User: What chemical problem does this site on the MoaD family protein from Eubacteriales pose?

Expert: A binder has to cover nonpolar side chains on strands and loops while satisfying the polar groups among them. All structures and binding effects here are computed, not measured, and may be mistaken.

User: The target sequence is: MRNSRSWVCKMPRGGWLGMMGLNEGKDSMVTISVVFQGNYRLLTGQGRVEIQLPQGSSVNDLIAYLADRYGGDLRDQLIDPGTGKVWSLMALAVNGKILNSVEKFSLILKTGDEVLFLPPALGG

The starting minibinder is: PSEEEREFYMEVLRQAVGMYYVLLEYLGSEDAREDIEEQLYEYIKDVLGDEEVARMIFERFKALV

Predicted starting complex, target first:
């Protein structure tokens, strides 16, 4: 029994609950608002969705999450199946500012960030 | 330029126009137009990697929006 260890530490049962309560004040998840317009709205069936990700998640992690959640049609708009990487012309805005190259998708997201997916250029 | 290069330039132009209207609608303010255009110039420049071509494409973009 892992926890049979501890009555000798002079911590009453309330002390352990208090320690757990301290962890309650830490948020290990961030909440991201994602806005879908145009074709993205059609593919997801939603104009806006709130997504929870682990603290420390990047824009790349959000893209992977969305590709997995919504499946093939959205995944194909986000990820080049030939390379397994985000399309080179992929563009999005975080809080109204365009990330102007996919190399910036390492940006770490925080609670309250709003991500707008911009339409990819398709066909000639 | 080659046929493939010309097609790529046109694709970037179409992308920029689409991004402009989506972002303008999202921000909901005519006052945002200049900021959006500046951001799109940086996007075009970064994607093309050639400032002379980027300026040419951006001029075409400006004529369309």
């Amino acid at each position: 029994m892992r926890n049979s260890r501890s009555w000798v530490c002079k911590m009453p049962r309330g002390g352990w609950l208090g320690m757990m309560g301290l962890n309650e004040g830490k948020d290990s998840m961030v909440t991201i608002s994602v806005v879908f317009q145009g074709n993205y709205r059609l593919l997801t069936g939603q104009g806006r969705v709130e997504i929870q990700l682990p603290q420390g998640s990047s824009v790349n992690d959000l893209i992977a999450y969305l590709a997995d959640r919504y499946g093939g049609d959205l995944r194909d708009q986000l990820i080049d199946p030939g390379t397994g990487k985000v399309w080179s012309l992929m563009a999005l805005a975080v809080n109204g500012k365009i990330l102007n190259s996919v190399e910036k998708f390492s940006l770490i997201l925080k609670t309250g960030d709003e991500v707008l997916f911009l339409p990819p250029a398709l066909g000639g | 330029p080659s046929e493939e290069e010309r097609e790529f330039y046109m694709e970037v132009l179409r992308q920029a126009v689409g991004m402009y209207y989506v972002l303008l609608e999202y921000l909901g303010s005519e006052d945002a137009r200049e900021d959006i255009e500046e951001q799109l110039y940086e996007y075009i420049k970064d994607v093309l990697g050639d400032e002379e071509v980027a300026r040419m494409i951006f001029e075409r973009f400006k004529a369309l929006v």

Take V to A at position 22 and Y to H at position 26. Binder V22 touches target Q37, L116, L118 and P119; Y26 touches V35 and L116 and hydrogen-bonds to E114. Do these changes make a better binder?

Expert: No, a worse one is predicted. H26 keeps the hydrogen bond, but A22 reaches only target P119. Lost packing may be responsible, though neither change is isolated.

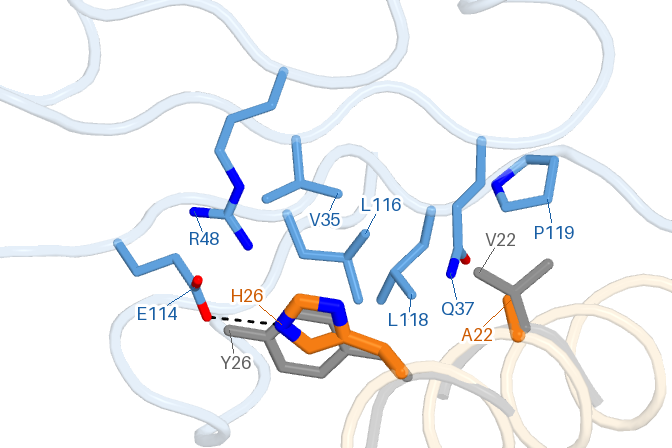
V to A at position 22 and Y to H at position 26 near target V35, E114, L116 and P119, with old side chains gray, new ones orange and target residues blue. Here and below, any dashes link polar atoms that lie close in one sampled model; the text follows the consensus of the predictions, so the two can differ.

User: Is the binder improved by E to K at position 11 with E to A at position 42? E11 contacts target L89, and E42 grazes N100.

Expert: It appears not; predicted binding hardly changes. K11 keeps target L89 and adds A121, while A42 still grazes N100. Neither charge seems essential.

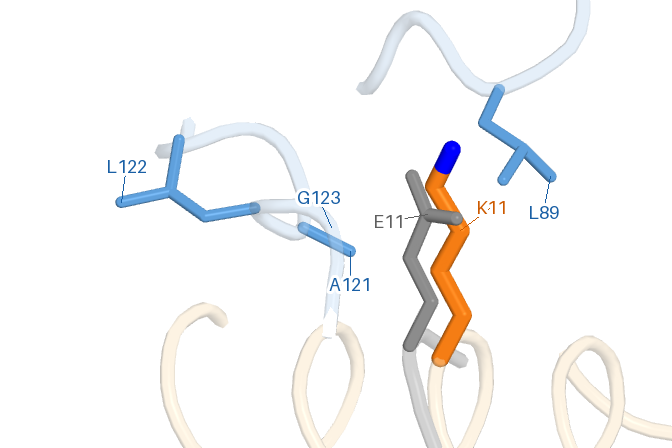
E to K at position 11, near target L89 and A121.

User: Tell me if Q to P at position 39 compromises binding. Q39 lies against target K97 and I98, hydrogen-bonding to the I98 backbone.

Expert: Yes, predicted binding is severely compromised. P39 retains only contact with target I98. Proline cannot donate that hydrogen bond and probably distorts the second helix.

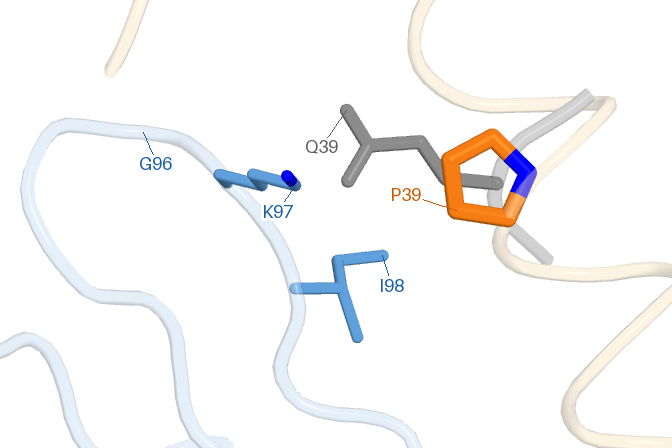
Q to P at position 39, near target K97 and I98.

User: Quick sanity check on M to I at position 19, which touches target A91, I98 and L118: gain, loss, or wash?

Expert: A predicted wash. I19 reaches only target L118, so methionine's longer reach seems dispensable.

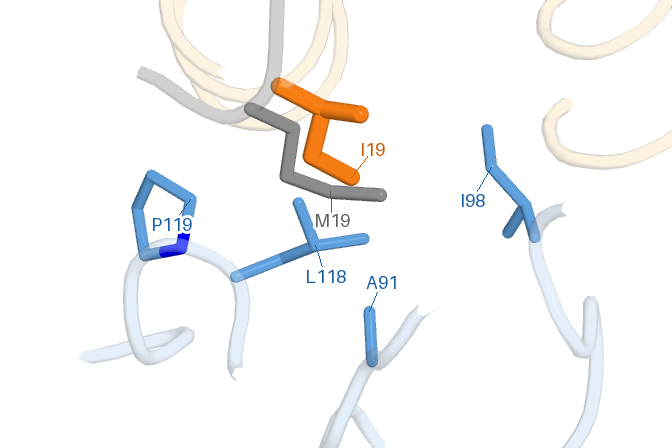
M to I at position 19, near target A91, I98 and L118.

User: Does E to V at position 11, against target L89, make a better binder?

Expert: No, it is predicted to be about the same. V11 only skims target L89, suggesting that this contact contributes little.

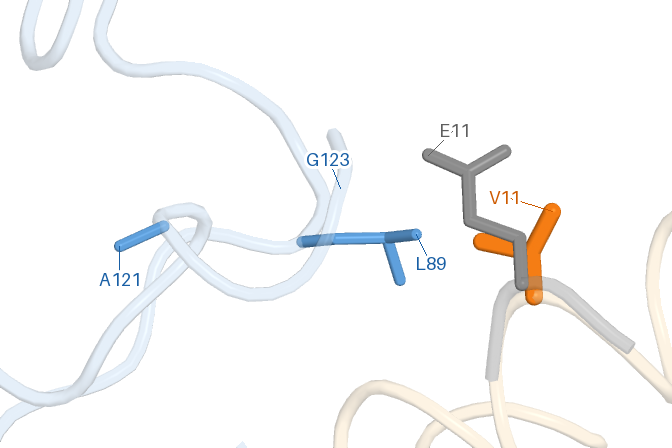
E to V at position 11, near target L89.

User: Is the binder improved by R to E at position 14? R14 rests on target G124.

Expert: It appears not; the prediction barely moves. E14 has no lasting target contact, so this position is probably peripheral.

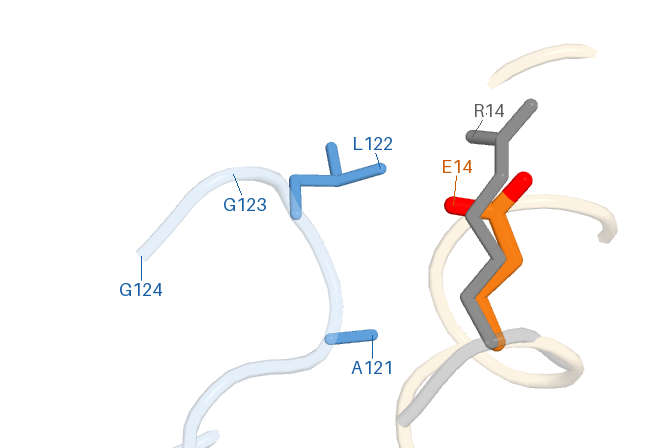
R to E at position 14, near target G123 and G124.

User: Tell me if Y to L at position 26 compromises binding. The tyrosine covers target V35 and L116 and bonds to E114.

Expert: Yes, heavily, in the prediction. The candidate has no reliable placement on the target. Leucine lacks both the ring and the hydrogen-bond donor, and either could matter.

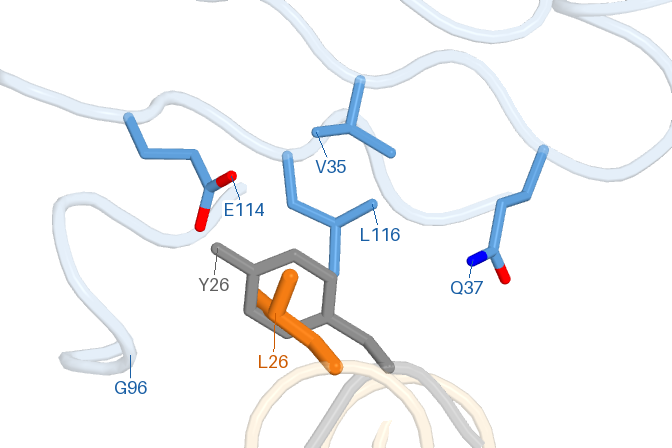
Y to L at position 26, near target V35, E114 and L116.

User: And L to F at position 23, where leucine touches only target I98: gain, loss, or wash?

Expert: A predicted gain, and this candidate becomes the baseline. F23 spans target A93, G96, I98, L116 and L118, so the larger ring likely fills a nonpolar patch that leucine leaves partly uncovered. Binder D46 also gains a hydrogen bond to the backbone of target S101.

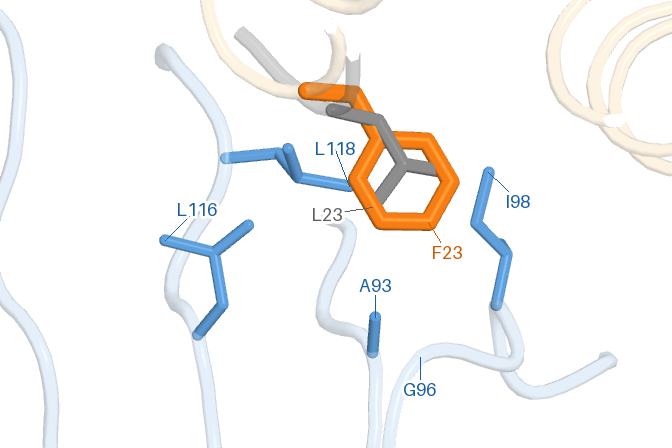
L to F at position 23, near target A93, G96, I98, L116 and L118.

User: Does Y to I at position 43 make a better binder? Y43 sits against target A91 and I98 and hydrogen-bonds to the L89 backbone.

Expert: No, a much worse one is predicted, with no dependable binding geometry. Isoleucine is shorter and has no hydroxyl, so it presumably cannot bridge the nonpolar surface and the backbone.

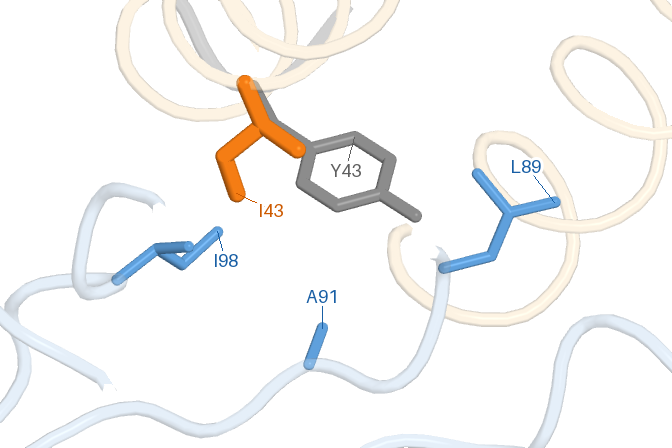
Y to I at position 43, overlaid on the baseline's pose near target L89, A91 and I98.

User: Is the binder improved by E to K at position 25 with L to Q at position 40? E25 brushes target Q37, and L40 contacts I98.

Expert: It appears not; predicted binding worsens sharply, and the placement becomes uncertain. A polar amide against target I98 is a plausible cause, but the charge reversal could contribute.

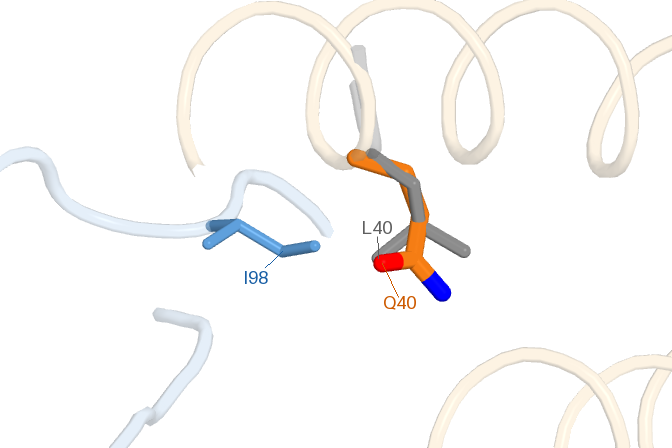
L to Q at position 40, overlaid on the baseline's pose near target I98.

User: Tell me if F to L at position 23 with Y to N at position 26 compromises binding. F23 covers the patch around target I98, and Y26 touches V35, E114 and L116.

Expert: Yes, a large loss is predicted. L23 reaches only target I98 and L118. N26 touches L116 and bonds to Q37 instead of E114. Both rings are gone, and their separate replacements suggest that each matters.

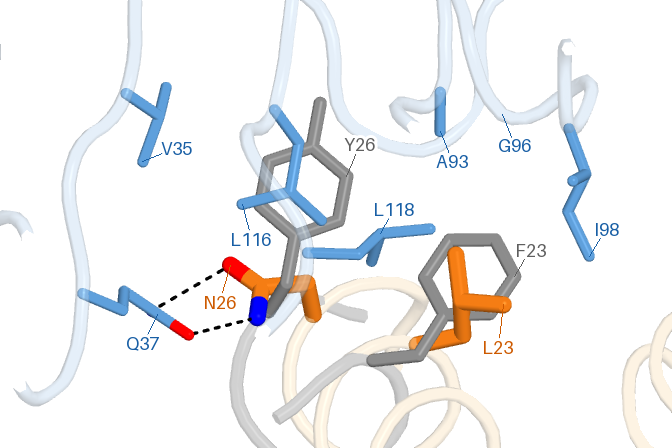
F to L at position 23 and Y to N at position 26, near target Q37, I98, L116 and L118.

User: Take Q to I at position 15 with Y to L at position 26. Q15 hydrogen-bonds to the backbone at target L89, P119 and A121, and Y26 to the E114 side chain. Gain, loss, or wash?

Expert: A large predicted loss. I15 touches only target L89, while L26 touches Q37 and L116, and those hydrogen bonds vanish. Leucine at 26 is damaging alone, so the cost of losing Q15 is unclear.

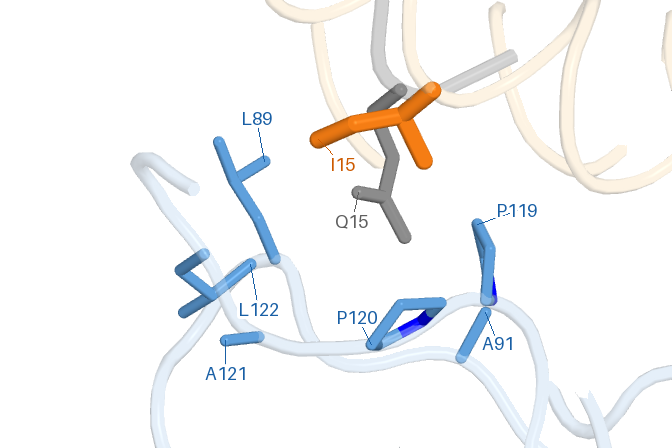
Q to I at position 15, near target L89, P119 and A121.

User: Does E to D at position 42 make a better binder? E42 has no consistent target contact in the baseline.

Expert: No, the prediction is essentially unchanged. D42 also stays clear of the target, which probably explains the tolerance.

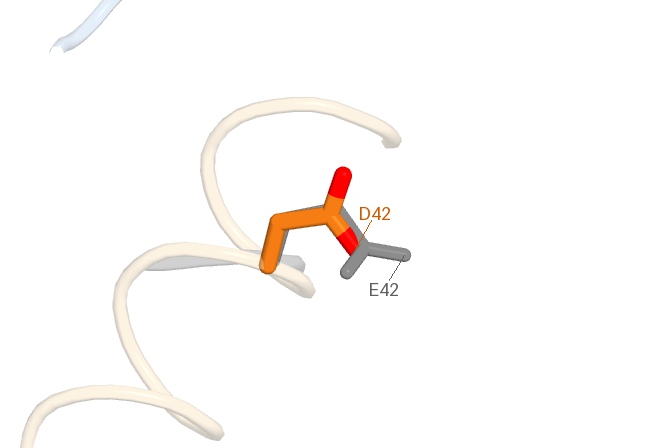
E to D at position 42, with no target residue close enough to draw.

User: Is the binder improved by D to F at position 46? D46 touches target N100 and hydrogen-bonds to both the backbone and side chain of S101.

Expert: It appears not; predicted binding falls steeply. F46 touches the same residues without the hydrogen bonds. This polar loop seems to need an acceptor more than bulk.

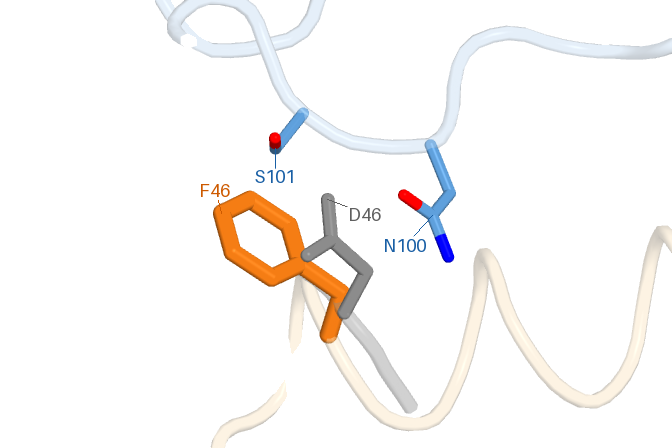
D to F at position 46, near target N100 and S101.

User: Tell me if V to S at position 22 with Y to W at position 43 compromises binding. V22 touches target Q37, L118 and P119; Y43 touches A91 and I98 and bonds to the L89 backbone.

Expert: Yes, weaker binding is predicted. S22 keeps only target P119. W43 contacts L89, I98 and N100 but lacks the backbone bond. Either loss could be responsible.

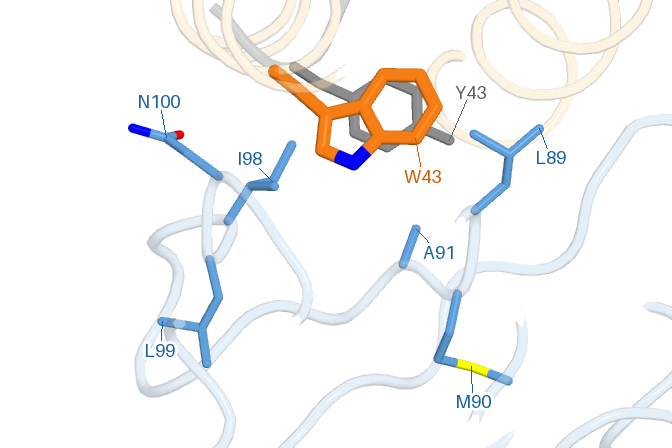
Y to W at position 43, near target L89, I98 and N100.

User: Quick check on G to T at position 18 with E to D at position 25. G18 grazes target P119, and E25 grazes Q37. Gain, loss, or wash?

Expert: A predicted gain, and both changes enter the baseline. T18 nestles against target P119 and A121, while D25 makes no stable contact. Threonine may fill space that glycine leaves empty, though the pairing prevents assigning credit.

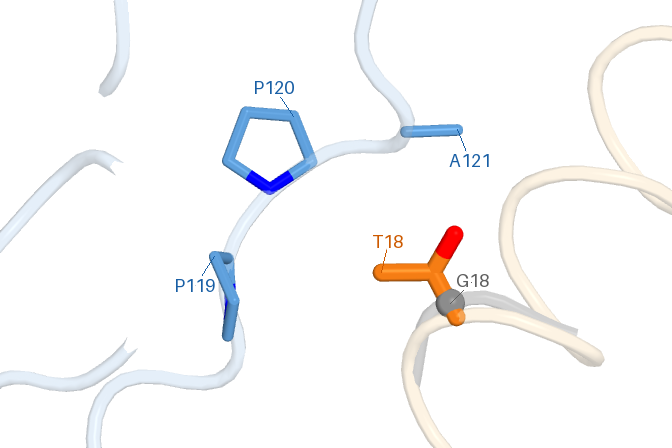
G to T at position 18, near target P119 and A121.

User: Which design is best overall?

Expert: The one carrying T18, F23 and D25, predicted to bind far better than the start, with a confidently modelled interface.

Its sequence is: PSEEEREFYMEVLRQAVTMYYVFLDYLGSEDAREDIEEQLYEYIKDVLGDEEVARMIFERFKALV

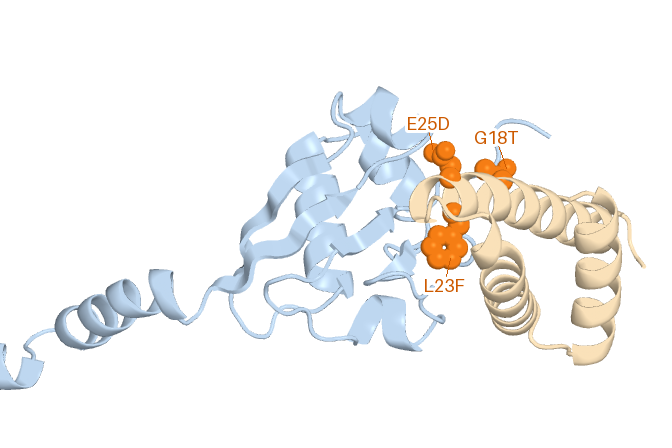
The final complex, with the target pale blue, the binder pale orange and side chains differing from the start as orange spheres.

User: What does this target want from a binder?

Expert: The predictions favor aromatic packing flanked by hydrogen bonds. Binder F23 covers the patch around target I98, L116 and L118. Binder Y26 and Y43 each combine a ring with a hydroxyl, bonding to target E114 and the L89 backbone. Binder Q39 supplies an amide for the target's I98 backbone, and D46 a carboxylate for S101.

Paired changes suggest, less firmly, nonpolar side chains at binder positions 22 and 40, threonine at 18 and glutamine at 15. Positions 11, 14, 19 and 42 tolerate the replacements tried. The predictions disfavor aliphatic substitutes for the three aromatic residues, proline at 39 and a nonpolar ring at 46.